# Fitting a nanobody to CysO-cysteine peptidase

This site on CysO-cysteine peptidase poses a mixed chemical problem: a helix presents opposite charges side by side, close to hydrophobic and aromatic groups. A binder must cover the nonpolar surface while supplying partners for the polar groups it shields from water.

Target sequence: MLCIDKDKLSEIEKEARQSYPVECCGLLLGTNTSEKKVIEVRSIRNTNTERSHDRYEIEGREFIKADKEAARKGLQIIGIYHSHPDHPAIPSDFDTEHAWCGYSYLIAAVENGIKIEIRSWVFDDEKKVFQEEEINES

Starting nanobody: DVQLVESGGGLVQPGGSLRLSCVASGFTFSSYVMGWVRQAPGKGLEWVSEIARPGHTYYADSVKGRFAISRDNAKNTLYLQMNRLKPEDTAVYYCARGDYDDDTYAYAGQGTQVTVSS

All structures and binding outcomes here are computed, and none is measured. Numbering runs sequentially along each chain, without an antibody scheme.

Initially, the binder's Glu50 and Arg53 form salt bridges with target Lys68 and Asp67, respectively, while its His56 lies against target Phe63, Trp100 and Tyr103. Each candidate is compared with the template, the best design so far.

## P54N

Does P54N tend to improve or spoil binding?

Result: It tends to spoil predicted binding. Binder Pro54 only grazes target Asp67, Trp100 and Tyr103, and the asparagine candidate cannot be placed reliably. Proline's rigidity may help shape the binding loop.

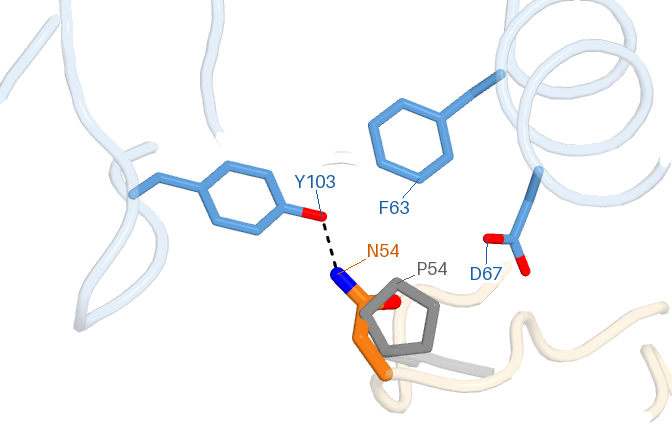
P54N near target Phe63, Asp67 and Tyr103, with the old side chain gray, the new one orange and target residues blue. Each close-up shows one of several predicted models, with close polar atoms joined by dashes; the description keeps to bonds found in a majority of the models.

## R53Y

Does binding survive R53Y intact?

Result: No, it is predicted to weaken sharply. Binder Arg53 forms a salt bridge with target Asp67 and hydrogen-bonds to the backbone of Asp67 and Leu75. Tyrosine, whose placement is uncertain, probably cannot reproduce this network.

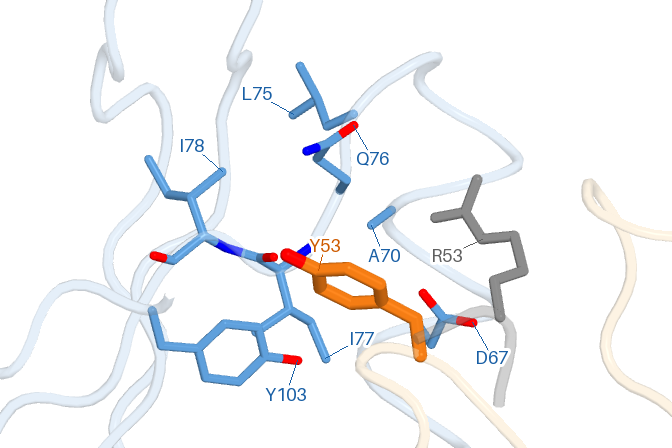
R53Y overlaid on the template's pose, near target Asp67 and Leu75.

## H56M

Is H56M positive, negative or null for affinity?

Result: Negative, the prediction suggests. Binder His56 rests against target Phe63, Trp100 and Tyr103, hydrogen-bonding to the last two. No dependable pose emerges for methionine, which may lack the necessary ring shape and polarity.

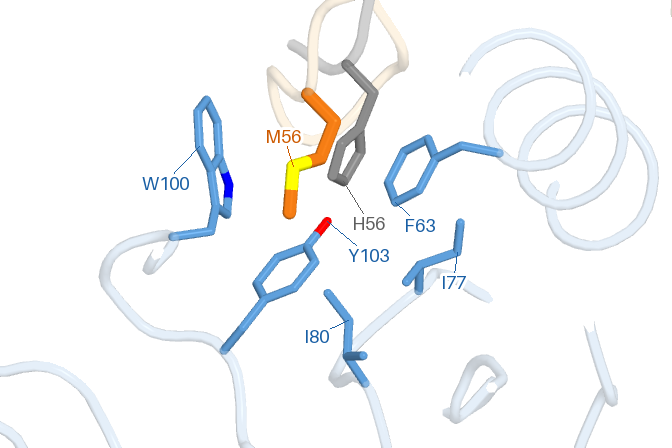
H56M beside target Phe63, Trp100 and Tyr103.

## H56Y

Does H56Y impair binding?

Result: Yes, modelled binding is impaired. Tyrosine offers a ring and a polar group, but may be too long to mimic histidine's hydrogen bonds to target Trp100 and Tyr103. Its own contacts remain uncertain.

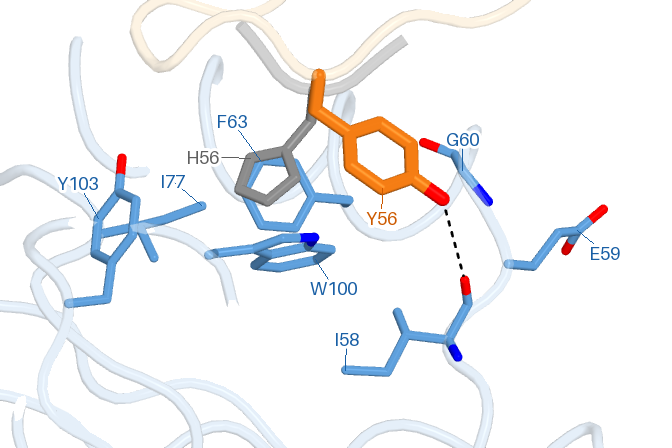
H56Y with target Gly60, Phe63, Trp100 and Tyr103.

## R53H

Is R53H likely to improve or spoil binding?

Result: It is predicted to spoil it badly, leaving no trustworthy pose. Shorter than arginine and mostly neutral, histidine probably cannot both pair with target Asp67 and reach the Leu75 backbone.

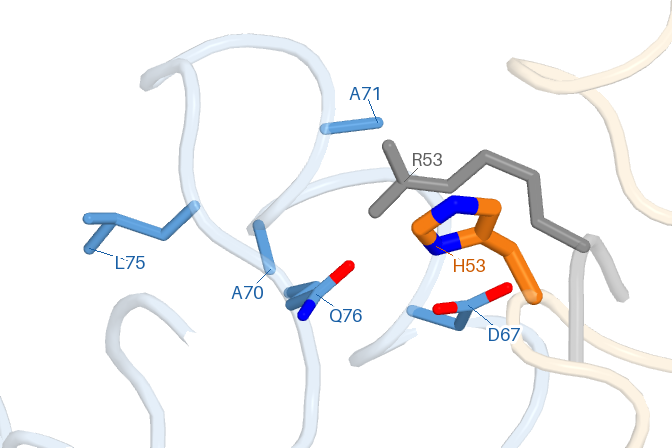
R53H near target Asp67, Ala71 and Leu75.

## G98T

Does binding survive G98T intact?

Result: Yes, and predicted binding improves. Gly98, at the start of the binder's third binding loop, has no steady target contact, whereas threonine nestles against target Lys68. The added side chain plausibly fills space beside the helix. G98T enters the template.

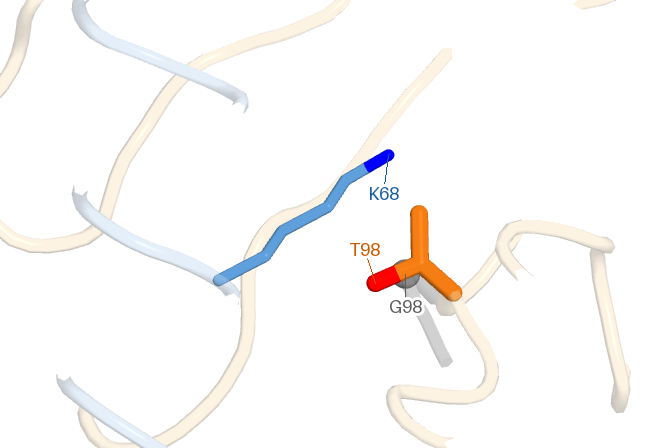
G98T beside target Lys68.

## H56Y again

With Thr98 present, is H56Y positive, negative or null for affinity?

Result: Strongly negative, as computed. Binder His56 still touches the three target aromatics, hydrogen-bonding here to Tyr103. The tyrosine candidate finds no convincing pose, again suggesting a poor fit.

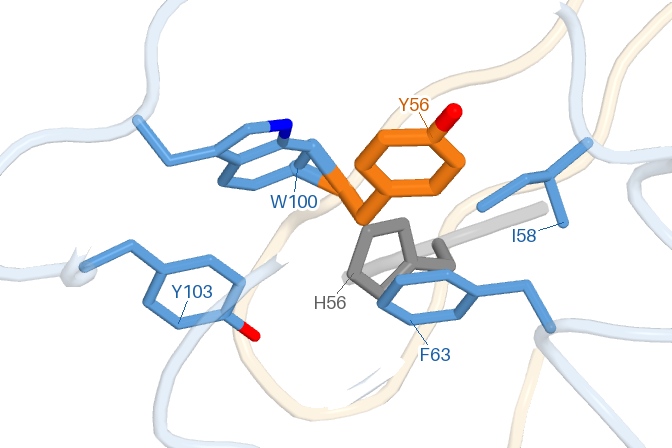
H56Y among target Phe63, Trp100 and Tyr103.

## A106E

Does A106E impair binding?

Result: No, it improves modelled binding. Neither alanine nor glutamate at binder position 106 touches the target consistently, so the contacts do not explain the gain. A106E joins G98T in the template.

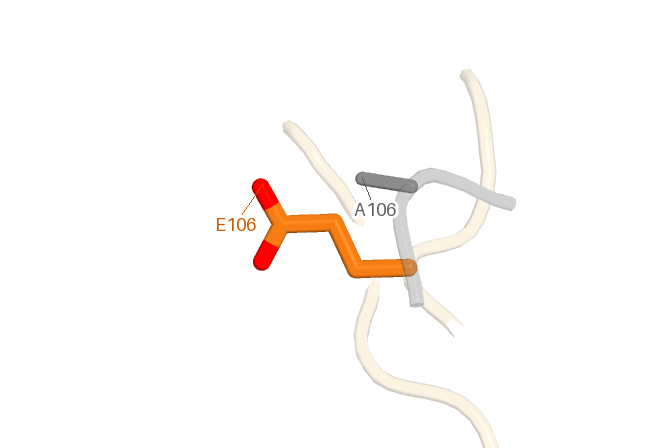
A106E, with no target residue close enough to draw.

## R53D

Would R53D tend to improve or spoil binding?

Result: It spoils predicted binding severely. The candidate's pose is unresolved, but replacing arginine with a short acid likely turns attraction to target Asp67 into repulsion and forfeits the bonds to the target's backbone.

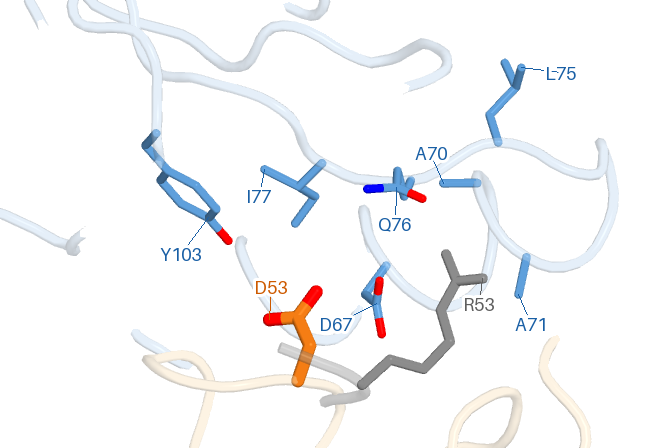
R53D overlaid on the template's pose, near target Asp67, Ala71 and Leu75.

## H56Y revisited

With Thr98 and Glu106 present, does binding survive H56Y intact?

Result: No, it is expected to weaken greatly. Tyrosine cannot be positioned with confidence, and Glu106 apparently does not compensate for disturbing histidine's packing and its hydrogen bond to target Tyr103.

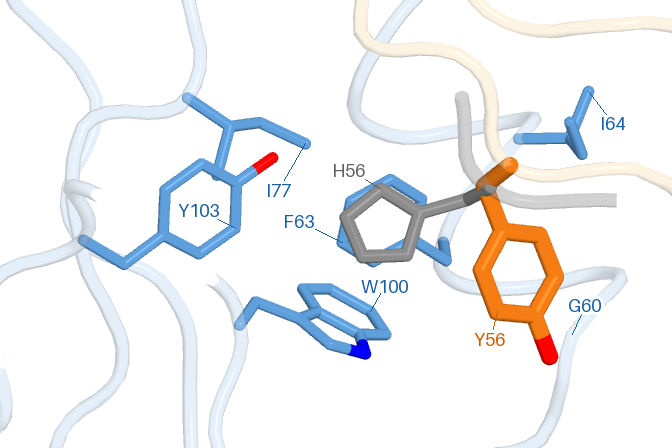
H56Y near target Phe63, Ile64, Trp100 and Tyr103.

## R53M

How does R53M rate for affinity: positive, negative or null?

Result: Heavily negative in the prediction, with no settled pose. Methionine could imitate arginine's nonpolar stem against target Ala71, so the loss suggests that the charged, hydrogen-bonding tip is what matters.

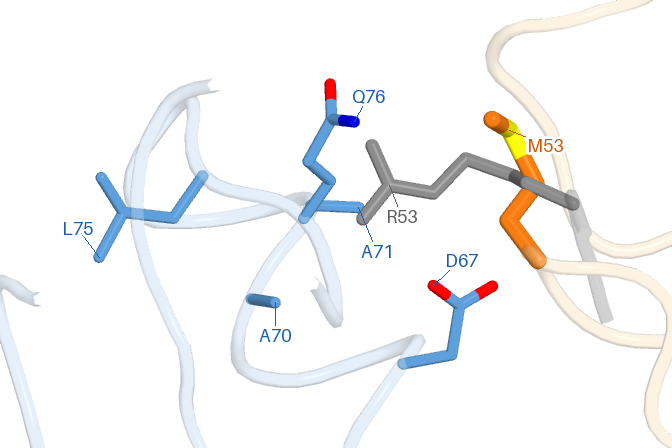
R53M overlaid on the template's pose, beside target Asp67, Ala71 and Leu75.

## A52R

Does A52R impair binding?

Result: Yes, computed binding is severely impaired. Binder Ala52 sits against target Asp67. Arginine could in principle pair with that acid, but has no reliable placement, perhaps because the space is too tight.

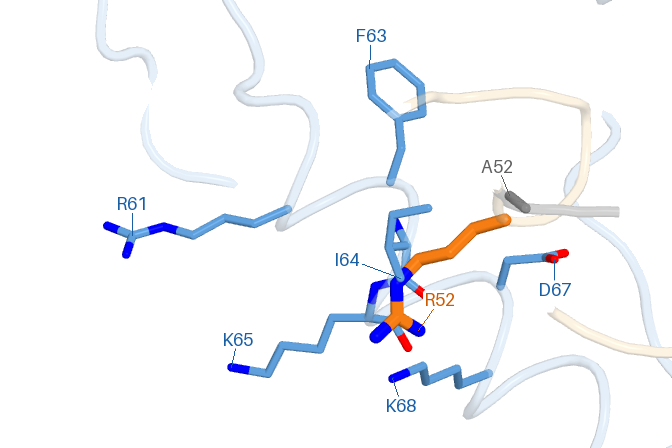
A52R overlaid on the template's pose, near target Ile64, Asp67 and Lys68.

## Y105E

Does Y105E tend to improve or spoil binding?

Result: It seems to do neither in the prediction. Binder Tyr105 only brushes target Lys68, and glutamate makes no lasting contact despite its complementary charge. The template keeps tyrosine.

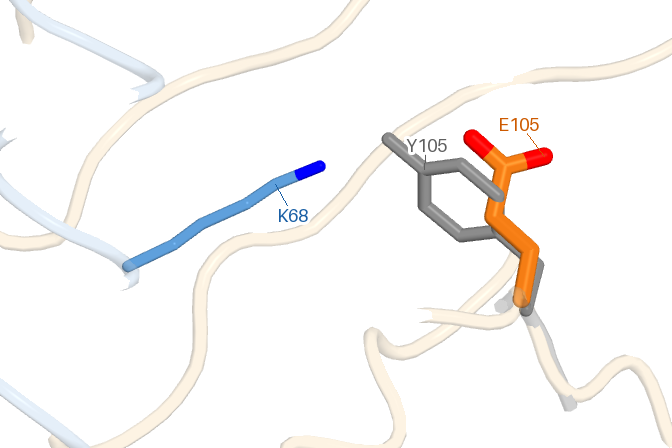
Y105E near target Lys68.

## Y58D

Does binding survive Y58D intact?

Result: Yes, and it is predicted to improve. Like tyrosine, aspartate lies against target Gly60 and Arg61, while elsewhere binder Tyr100 loses a contact with target Lys68. Negative charge near Arg61 may help, although no salt bridge appears. Y58D is carried forward.

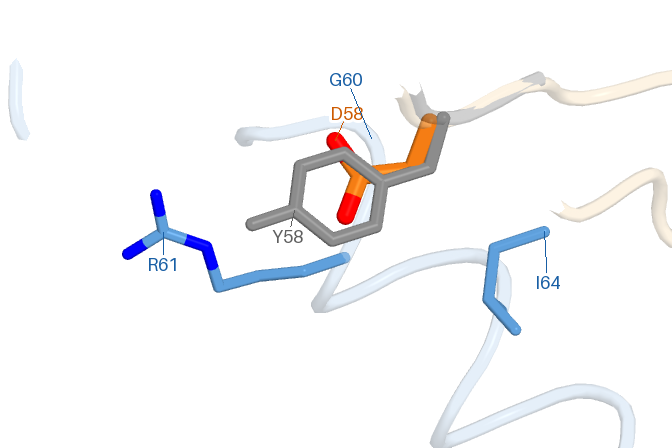
Y58D beside target Gly60, Arg61 and Ile64.

## H56Y in another setting

With Asp58 added, is H56Y positive, negative or null for affinity?

Result: Strongly negative, as modelled. Tyrosine touches target Phe63 and Trp100 and hydrogen-bonds to Trp100, but loses histidine's packing and hydrogen bond with target Tyr103. Binder Ala52 gains contacts with target Phe63 and Ile64, and binder Arg53 with target Gln76. These apparently cannot make up for losing Tyr103.

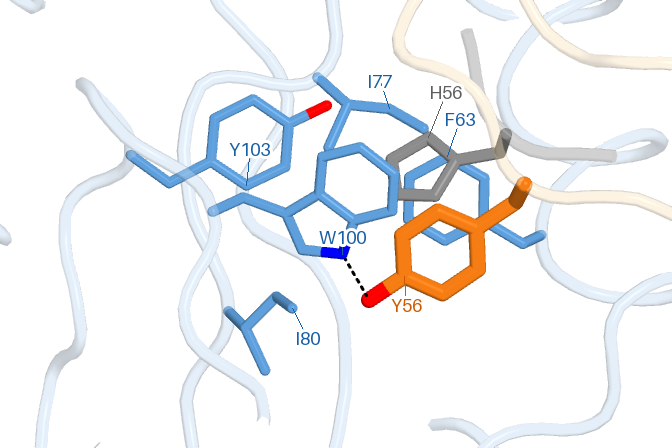
H56Y with target Phe63, Ile77, Trp100 and Tyr103.

## V33Y

Does V33Y impair binding?

Result: Yes, predicted binding falls steeply. Val33, in the binder's first binding loop, leans on target Lys68. Tyrosine's arrangement is uncertain, but its bulk may crowd the groups around that lysine.

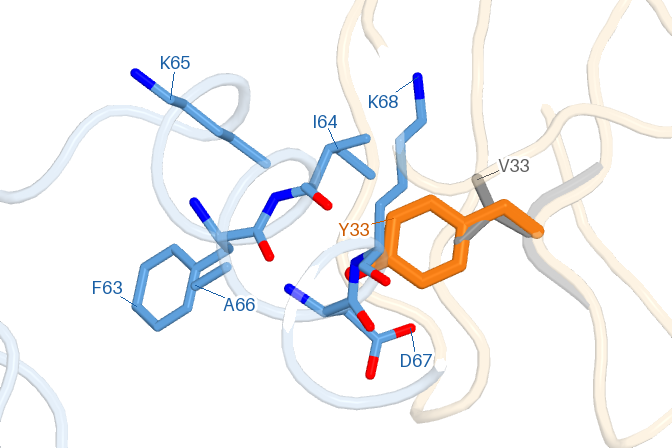
V33Y overlaid on the template's pose, near target Ile64 and Lys68.

## G55S

Is G55S likely to improve or spoil binding?

Result: It is expected to spoil it badly. Glycine and serine both merely skim target Trp100, so contacts leave the loss unexplained. The binder's loop may need a backbone turn that glycine adopts more easily.

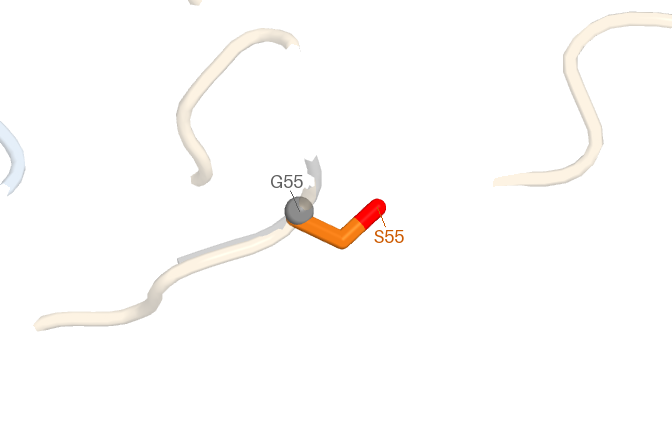
G55S, with no target residue near enough to show.

## The resulting design

The best design in the series combines G98T, A106E and Y58D. Its predicted binding is far better than the starting nanobody's, and its interface is modelled with confidence.

Final sequence: DVQLVESGGGLVQPGGSLRLSCVASGFTFSSYVMGWVRQAPGKGLEWVSEIARPGHTDYADSVKGRFAISRDNAKNTLYLQMNRLKPEDTAVYYCARTDYDDDTYEYAGQGTQVTVSS

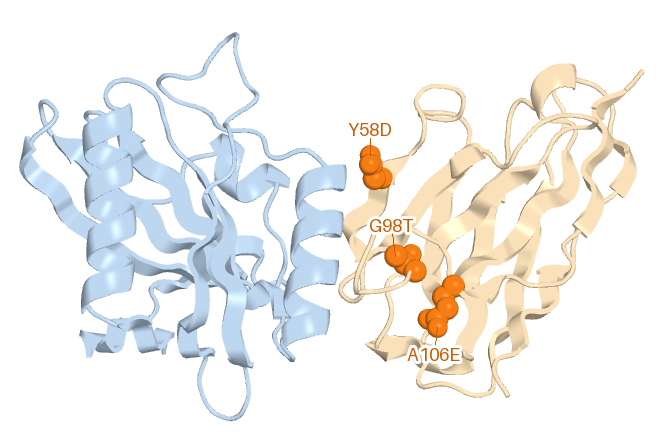
The final complex, with the target pale blue, the binder pale orange and the G98T, A106E and Y58D side chains as orange spheres.

## What does this target want from a binder?

The predictions favor two anchors. Binder Arg53 supplies a long, positive side chain that engages target Asp67 and the Leu75 backbone. Binder His56 supplies a compact polar ring that meets target Phe63 and Trp100 and hydrogen-bonds to Tyr103.

Around target Lys68, they favor modest side chains for packing, the binder's Val33 and Thr98, and acids for salt bridges, its Glu50 and Asp103. Toward either end of the helix, binder Asp58 meets target Gly60 and Arg61, and binder Tyr100 meets target Ala71 and Arg72. Glutamate is also preferred at binder position 106, for reasons the contacts do not reveal.

The predictions argue against replacing either anchor, adding bulk at binder positions 33 or 52, or altering the binder's Pro54 and Gly55, which seem to matter despite scarcely touching the target.